Side-chain replacements in an antibody Fv against a bacterial DUF4143 domain-containing protein

The surface covered by this antibody Fv had two parts: a serine- and lysine-rich loop leading into a helix, and a strand with exposed hydrophobic side chains. All structures and binding effects described here were computed, and none was measured.

Target sequence: MDYASAEIDLILEFHGNEKWAIEIKHSSSPKISKGFYIASADIKPHQMFVVYSGSDQFSMGNDIKAISLMGLMHKIIEMDKD

Starting Fv: VH: EVQLQESGPSLVKPSQTLSLTCSVTGDSITLEDWSWIRKFPGNKLEYMGYITSSGGTTYHPSLKSRISITRDTSKNQYYLQLNSVTTEDTATYYCASYDGDVWGAGTTVTVSS VL: DIVLTQSPATLSVTPGDSVSLSCRASQSVDLQLHWYQQKSHESPRLLIKYASVRDSGIPSRFSGSGSGTDFTLSINSVETEDFGMYFCQQSQTDPDTFGGGTKLEIK

This is the structural model for those sequences.
């Protein structure tokens, strides 16, 4: 288990070497520093999310998605059903 | 509700240091990232730099030799220091959240002898 | 630094007209392109984030599109309160940079 990058808040690992990198922001309008992108490139996650305080899901570019905590939990549940 | 207010001198002499304070209410400055941005006469905006929730800083390369952004978490304030100013530093200075959602009212600083 | 070139520099329009403002980046910024409005004597106001996502409270007459290097802010049926400066800003590469702005003015 590797929480380990100074620039990534959470790494989730699933079966089949599926990895998700997750940044947690308190704002309703997330924007992340360049460090998250650099650290994610080293880890090569299959999914990258910014969990924020808003309710919408949208693309932030660079294969990063903004998502609510509830939205992320639903996606984790969907991963288990596969 | 998060609010930002800039404070500091409106007139600074060439070669002196410009020092500005941003007072933040309604949120802890340790939970967000915070920026300094300025608007020159003629409506040009420059992103000067920002300080992250962890205290790391990023500066515009053209300013890197003379800019400093710091904070005091006990006062919930963050600061701009710009050394060795010239008349070309005359601008309206804004503090803002890094995400751009909240801005101070701005403070106009004139650099003149 | 990524240079953002906005065109036109000025748009003179009558309320009710629809307009499009262009922002072009010197290299790809993916979707990391944001639009601000600044009226006289006011602070900038975030309108559109990530090329196409309206910020909370922004009227639906504002919309954004594009990715990579070419971006458009559209205002459908300009209202009198819309006159002012419009800036694009990129956050893909440090330092963040702004475009030179487009002035939307009454004809």
């Amino acid at each position: 288990m590797d929480y380990a990058s100074a620039e990534i808040d959470l790494i989730l690992e699933f079966h089949g070497n599926e990895k998700w990198a997750i940044e947690i922001k308190h704002s309703s309008s997330p924007k992340i520093s360049k460090g998250f992108y650099i650290a994610s490139a080293d880890i090569k996650p299959h999914q990258m999310f910014v969990v924020y305080s808003g309710s919408d899901q949208f693309s932030m570019g660079n294969d990063i998605k903004a998502i609510s905590l509830m939205g992320l939990m639903h996606k984790i549940i969907e991963m288990d059903k596969d | 509700e998060v609010q930002l207010q800039e404070s500091g001198p409106s007139l600074v002499k060439p070669s002196q240091t410009l020092s500005l304070t941003c007072s933040v209410t309604g949120d802890s400055i340790t939970l967000e990232d915070w920026s300094w941005i300025r608007k020159f006469p003629g409506n040009k905006l420059e992103y000067m730099g920002y300080i992250t929730s962890s205290g790391g800083t990023t500066y515009h390369p053209s300013l890197k030799s003379r800019i400093s952004i710091t904070r005091d978490t006990s006062k919930n304030q963050y600061y701009l220091q710009l050394n060795s100013v010239t008349t070309e530093d005359t601008a309206t200075y804004y503090c803002a959240s890094y995400d751009g959602d909240v801005w101070g009212a701005g403070t106009t600083v004139t650099v003149s002898s | 630094d990524i240079v953002l070139t906005q065109s036109p520099a000025t748009l003179s329009v009558t309320p009710g007209d629809s307009v499009s403002l262009s922002c072009r980046a010197s290299q790809s910024v993916d979707l990391q392109l944001h639009w601000y409005q600044q009226k006289s004597h006011e602070s900038p106001r975030l309108l559109i984030k990530y090329a196409s996502v309206r910020d909370s409270g922004i009227p639906s007459r504002f919309s954004g599109s594009g990715s990579g290097t070419d971006f458009t802010l559209s205002i459908n049926s300009v209202e009198t309160e819309d006159f002012g400066m419009y800036f694009c800003q990129q956050s893909q590469t440090d330092p963040d940079t702004f475009g030179g702005g487009t002035k939307l003015e009454i004809k």

On the target, the first part ran from K25 to Y37, and the second from F58 to G61 and on to the loop residue N62. VH mainly faced the first, while VL touched both. Binder residues are marked VH or VL and numbered sequentially along each chain. Each mutant was made from, and compared with, the best design so far, called the reference.

1. Once VH D99L was in the sequence, predicted affinity was higher. The aspartate in CDR-H3 had hydrogen-bonded to target S27 and rested against S29. Leucine gave up the bond but kept the S29 contact, and VL K49 also settled against S29. Covering this uncharged stretch with a nonpolar group may have cost less than stripping water from a carboxylate. This mutant became the reference.

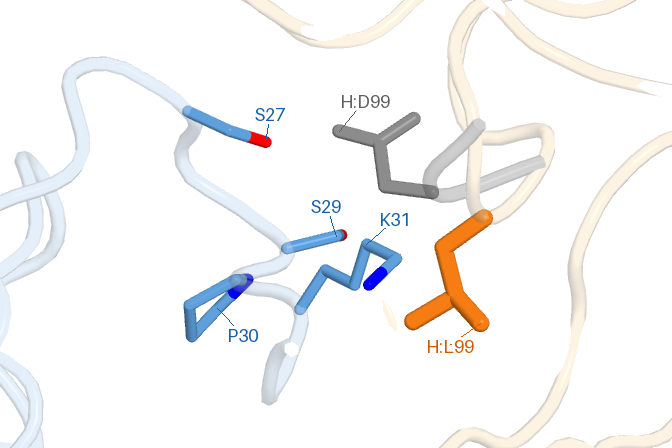
VH D99L is shown near target S27, S29, P30 and K31, with the old side chain gray, the new one orange and the target's residues blue. In every panel, a dashed line is a polar contact in that particular model; the text counts only contacts that most of the models share.

2. Modeling suggested that, upon VH D33R + VL L31V + VL D55N, the binder lost much of its affinity. The old residues had, respectively, paired with target K25, covered S59 and G61, and hydrogen-bonded to S29. The Fv now sat differently: VH R33 reached target Y52, D56 and F58, VL V31 only grazed I32, and VL N55 had no lasting partner. Charge reversal opposite a lysine was a plausible cause, but was not tested alone. The reference stood.

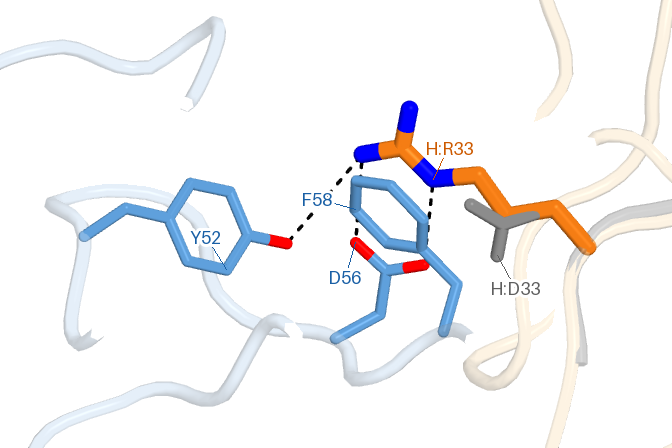
VH D33R is shown with target Y52, D56 and F58, the old binder laid onto the new pose.

3. With VH T52D + VH S54D + VL Q32L in place, the binder was predicted to outperform the reference. Neither CDR-H2 position touched the target steadily, before or after. In CDR-L1, VL Q32 had hydrogen-bonded to target Y37 and the M60 backbone, whereas leucine lay against G61. The pose shifted, and VH D33 gained a salt bridge to target K31. Nonpolar cover over glycine or extra negative charge facing a lysine-rich loop could have helped, but the effects were inseparable. All three replacements entered the reference.

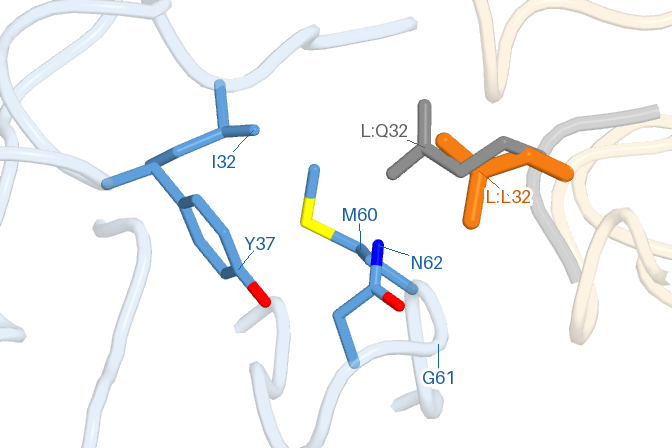
VL Q32L is shown with target I32, Y37, M60, G61 and N62.

4. Once VH T58E + VL Y50I + VL Q92T were in the sequence, predicted affinity was far lower. VH T58 had only brushed target K34, but VL Y50 had hydrogen-bonded to the P30 backbone while lying against F58 and M60, and VL Q92 had bonded to N62. The mutant could not be placed reliably, so its contacts were unknown. Isoleucine lacks tyrosine's ring and hydroxyl, a possible but unproven cause. The set was dropped.

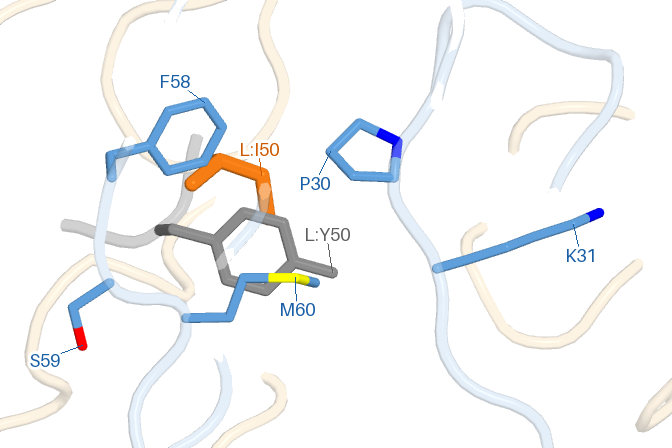
VL Y50I is shown with target P30, K31, F58, S59 and M60.

5. Modeling suggested that, upon VL D30L, the binder lost a great deal of affinity. This CDR-L1 aspartate had touched target G61 and N62 and hydrogen-bonded to the N62 backbone. Leucine's side chain cannot make such a bond, and no dependable pose emerged. The position appeared to need a polar group, and the aspartate stayed.

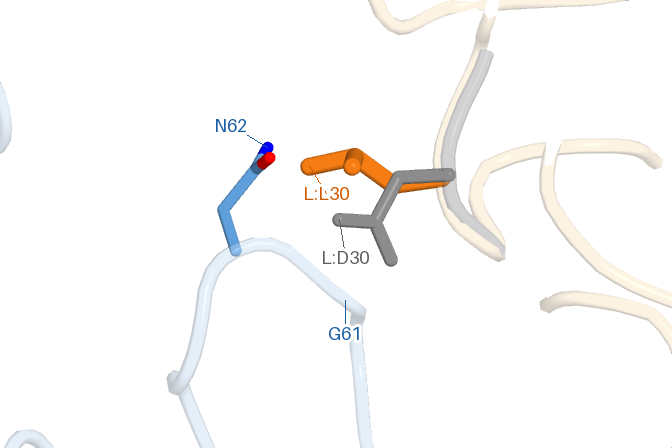
VL D30L is shown near target G61 and N62, the mutant laid onto the reference pose.

6. With VL K49Q in place, the binder was predicted to underperform the reference. This framework lysine had hydrogen-bonded to target S29 and the S28 backbone. Glutamine only skimmed S28, S29, P30 and F58, and VH Y50 lost its contact with target K31. The shorter, neutral side chain probably could not replace lysine as a donor to the loop, and it was not kept.

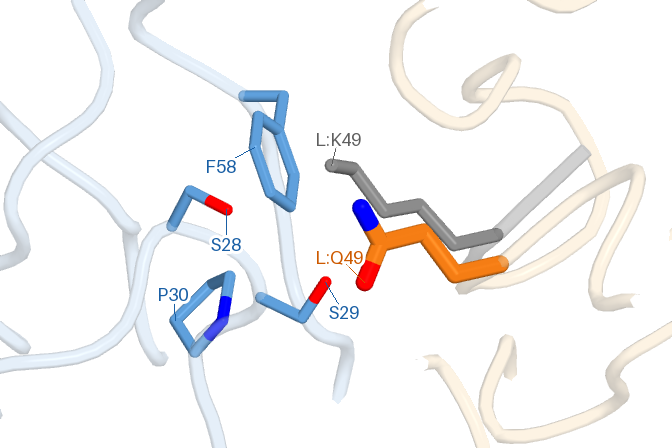
VL K49Q is shown with target S28, S29, P30 and F58.

7. Once VH L31Y + VL Y50I + VL D55T were in the sequence, predicted affinity fell steeply. VH L31 had leaned on target H26, VL Y50 had bridged loop and strand, and VL D55 had hydrogen-bonded to S29. The modeled placement was too uncertain to interpret. Sharing VL Y50I with mutant 4 strengthened the suspicion that the tyrosine mattered, without isolating it. The reference was unchanged.

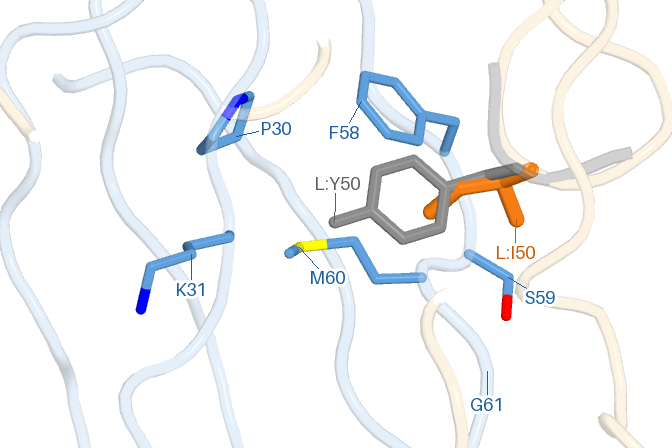
VL Y50I is shown near target P30, K31 and F58 to G61, the mutant laid onto the reference pose.

8. Modeling suggested that, upon VL L32F, the binder's affinity dropped sharply. Leucine had touched target G61, while phenylalanine spread over I32, M60, G61 and N62. However, VL Q92 lost its hydrogen bond to N62. The rigid ring may have crowded a site that accommodated glutamine and leucine, so wider contact did not mean better fit. Leucine was retained.

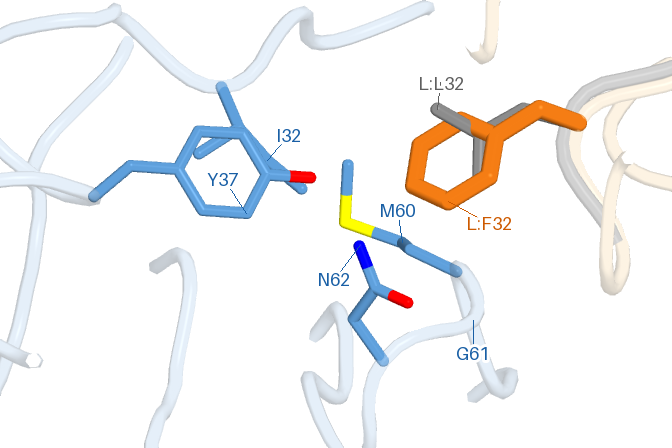
VL L32F is shown with target I32, Y37, M60, G61 and N62.

9. With VL D94M in place, the binder was expected to bind less well than the reference. The CDR-L3 aspartate had formed a salt bridge with K34 on the target's helix, and methionine found no stable contact. Losing the charge pair with nothing in return was the likely explanation. The aspartate stayed.

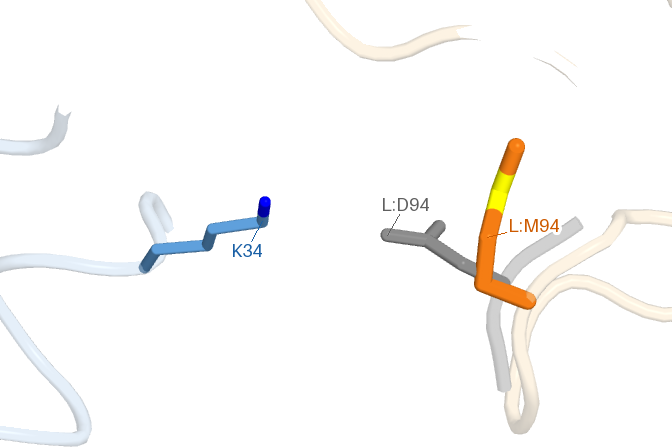
VL D94M is shown beside target K34.

10. Once VL V53W was in the sequence, predicted affinity was much lower. The CDR-L2 valine had sat against target F58, and with tryptophan the Fv had no trustworthy placement. Although aromatic rings often pair well, there was probably too little room here for so large a side chain. Valine was kept.

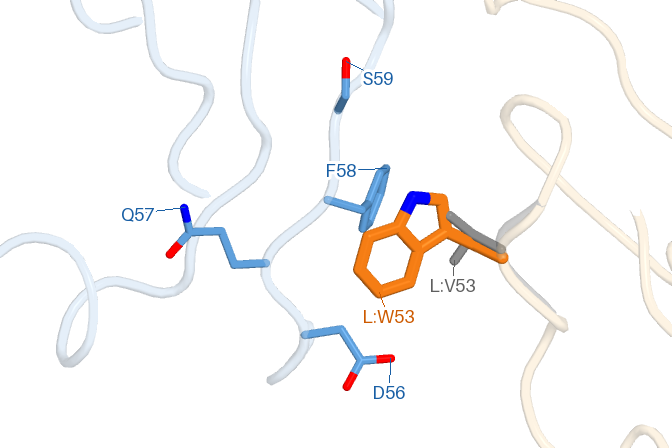
VL V53W is shown near target D56 to S59, the mutant laid onto the reference pose.

11. Modeling suggested that, upon VH D27G, the binder roughly retained its affinity. The CDR-H1 aspartate had hydrogen-bonded to target H26, whereas glycine made no lasting contact. VH D54 also came near the like charge of target E7. The lost bond was apparently worth little, perhaps because water could replace it. With no clear gain, the reference stood.

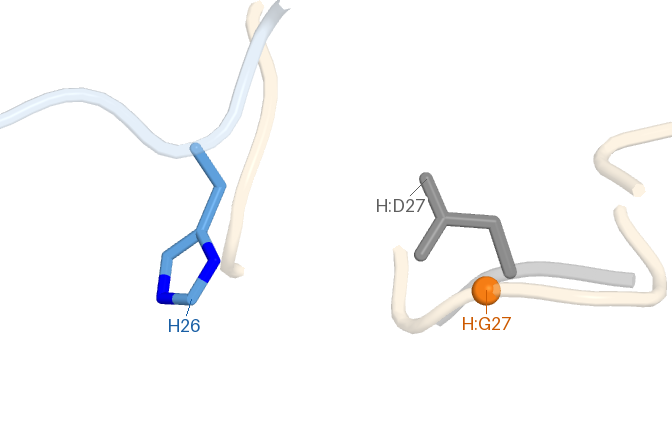
VH D27G is shown beside target H26.

12. With VH Y98G + VL L31F + VL D94N in place, the binder was predicted to fall far short of the reference. The old residues had engaged target K31, S59 with G61, and K34, respectively. In a different pose, VH G98 had no steady partner, VL F31 met target Y37, A41 and N62, and VL N94 touched Y3 and made a backbone hydrogen bond with M1. These contacts evidently did not compensate, though no single replacement could be blamed. None was kept.

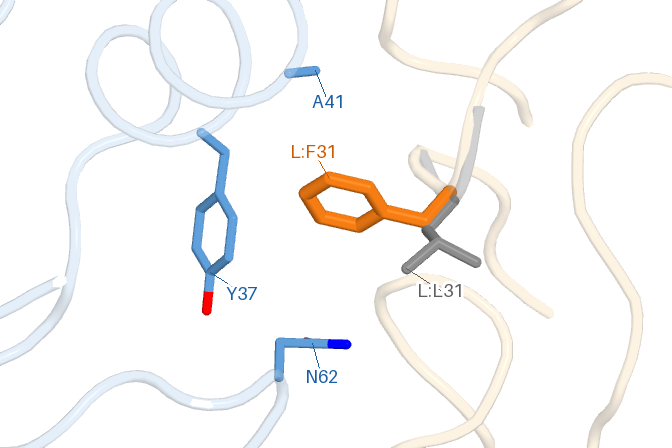
VL L31F is shown with target Y37, A41 and N62, the old binder laid onto the new pose.

13. Once VH Y50D + VH Y98M + VL D30S were in the sequence, predicted affinity was lower. Both tyrosines had lain against target K31, and methionine preserved that contact while aspartate did not. VL S30 merely grazed G61 and N62, without the backbone hydrogen bond, a loss consistent with mutant 5. VH E32 gained a bond to the target S27 backbone, and K31 switched its salt bridge from VH D33 to VL D96. The individual effects remained unresolved, and the set was discarded.

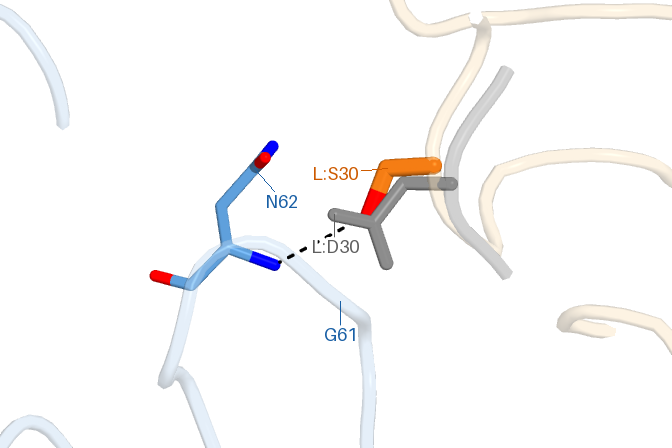
VL D30S is shown with target G61 and N62.

14. Modeling suggested that, upon VL L31I + VL Y50K + VL D94E, the binder lost affinity heavily. The replaced residues had contacted the target's strand, P30 and K34, and no reliable pose remained. Two replacements were chemically conservative, while VL Y50K put a charge where a ring had met target F58 and M60. That made it the likeliest cause, though only by inference. The reference stood.

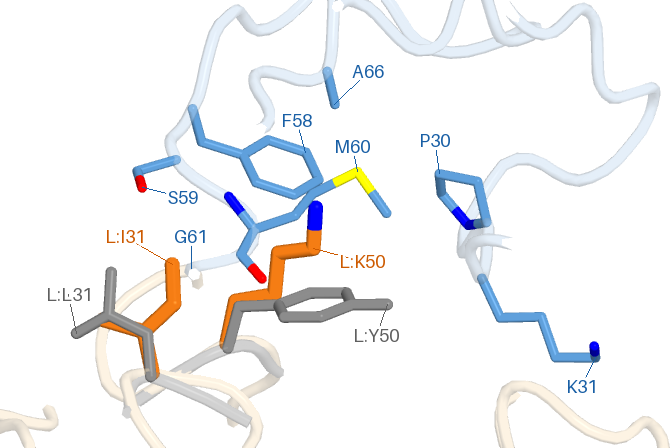
VL Y50K and VL L31I are shown near target P30, K31, F58 to G61 and A66, the mutant laid onto the reference pose.

15. With VH Y98A in place, the binder was predicted to outperform the reference. Alanine still touched target K31, as the CDR-H3 tyrosine had. K31 exchanged VH D33 for VL D96 as its salt-bridge partner, and VH D101 lost a hydrogen bond to target S29. Less bulk may have let the lysine settle better, with a methyl group keeping a contact that glycine lacked in mutant 12. However, the same exchange occurred in mutant 13, so it did not fully explain the gain. This mutant became the reference.

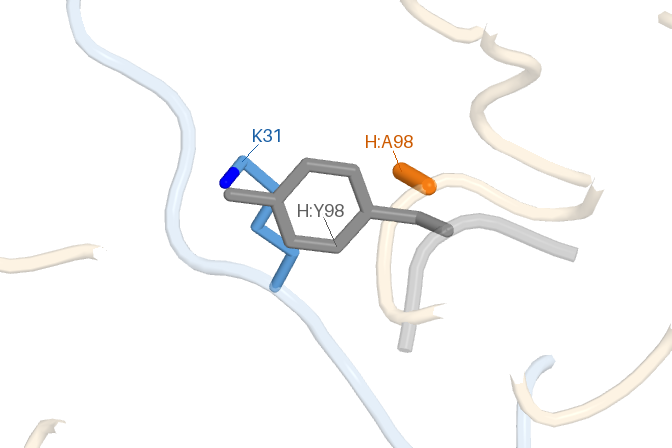
VH Y98A is shown beside target K31.

16. Once VL Q92Y was in the sequence, predicted affinity was lower. The CDR-L3 glutamine had hydrogen-bonded to target N62, while tyrosine only brushed N62 and K34. A flexible amide probably suited the asparagine better than a rigid ring did. Glutamine stayed.

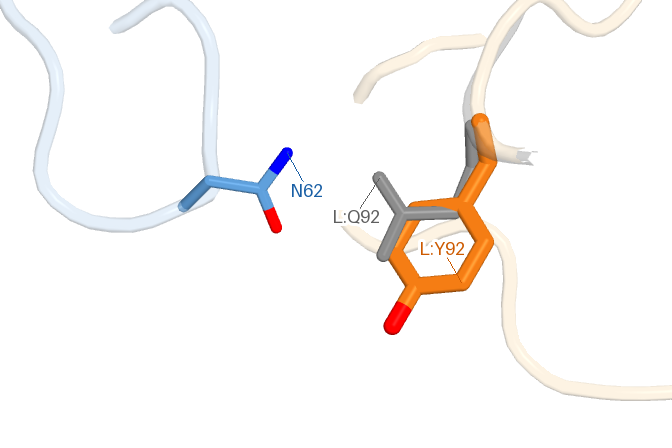
VL Q92Y is shown beside target N62.

The best design overall was mutant 15, carrying VH T52D + VH S54D + VH Y98A + VH D99L + VL Q32L. It was predicted to bind far better than the starting Fv, with a confidently modeled interface.

Final Fv: VH: EVQLQESGPSLVKPSQTLSLTCSVTGDSITLEDWSWIRKFPGNKLEYMGYIDSDGGTTYHPSLKSRISITRDTSKNQYYLQLNSVTTEDTATYYCASALGDVWGAGTTVTVSS VL: DIVLTQSPATLSVTPGDSVSLSCRASQSVDLLLHWYQQKSHESPRLLIKYASVRDSGIPSRFSGSGSGTDFTLSINSVETEDFGMYFCQQSQTDPDTFGGGTKLEIK

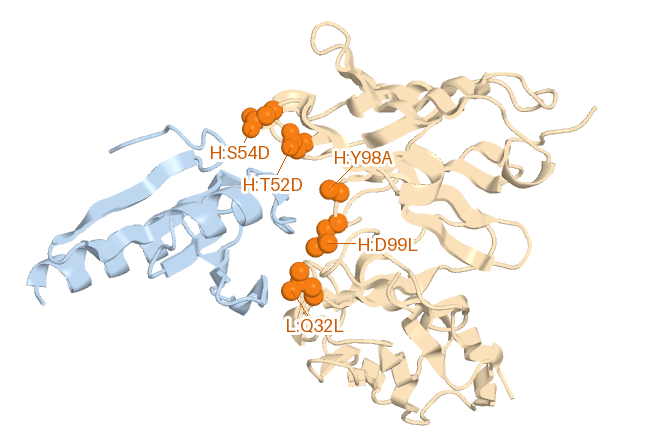
The whole final complex is shown with the target pale blue, the binder pale orange and the side chains that differ from the start as orange spheres.

Along the target's loop and helix, the predictions favored acidic partners for the lysines: VH D33 for K25, VL D96 for K31 and VL D94 for K34, the last supported by a single replacement. Target S28 and S29 were best served by the long donor VL K49, with VL D55 also bonding to S29. In CDR-H3, they favored nonpolar side chains, leucine at VH 99 and the small alanine at VH 98.

Along the strand, the predictions favored modest aliphatic residues, with VL V53 against target F58 and VL L31 and L32 over G61. Target N62 called for the polar partners VL D30 and Q92. VL Y50 linked loop and strand and appeared worth preserving, although it was never replaced alone. The changes to avoid were large aromatic rings at VL 32, 53 and 92, and the loss of the polar or charged groups at VL 30, 49 and 94.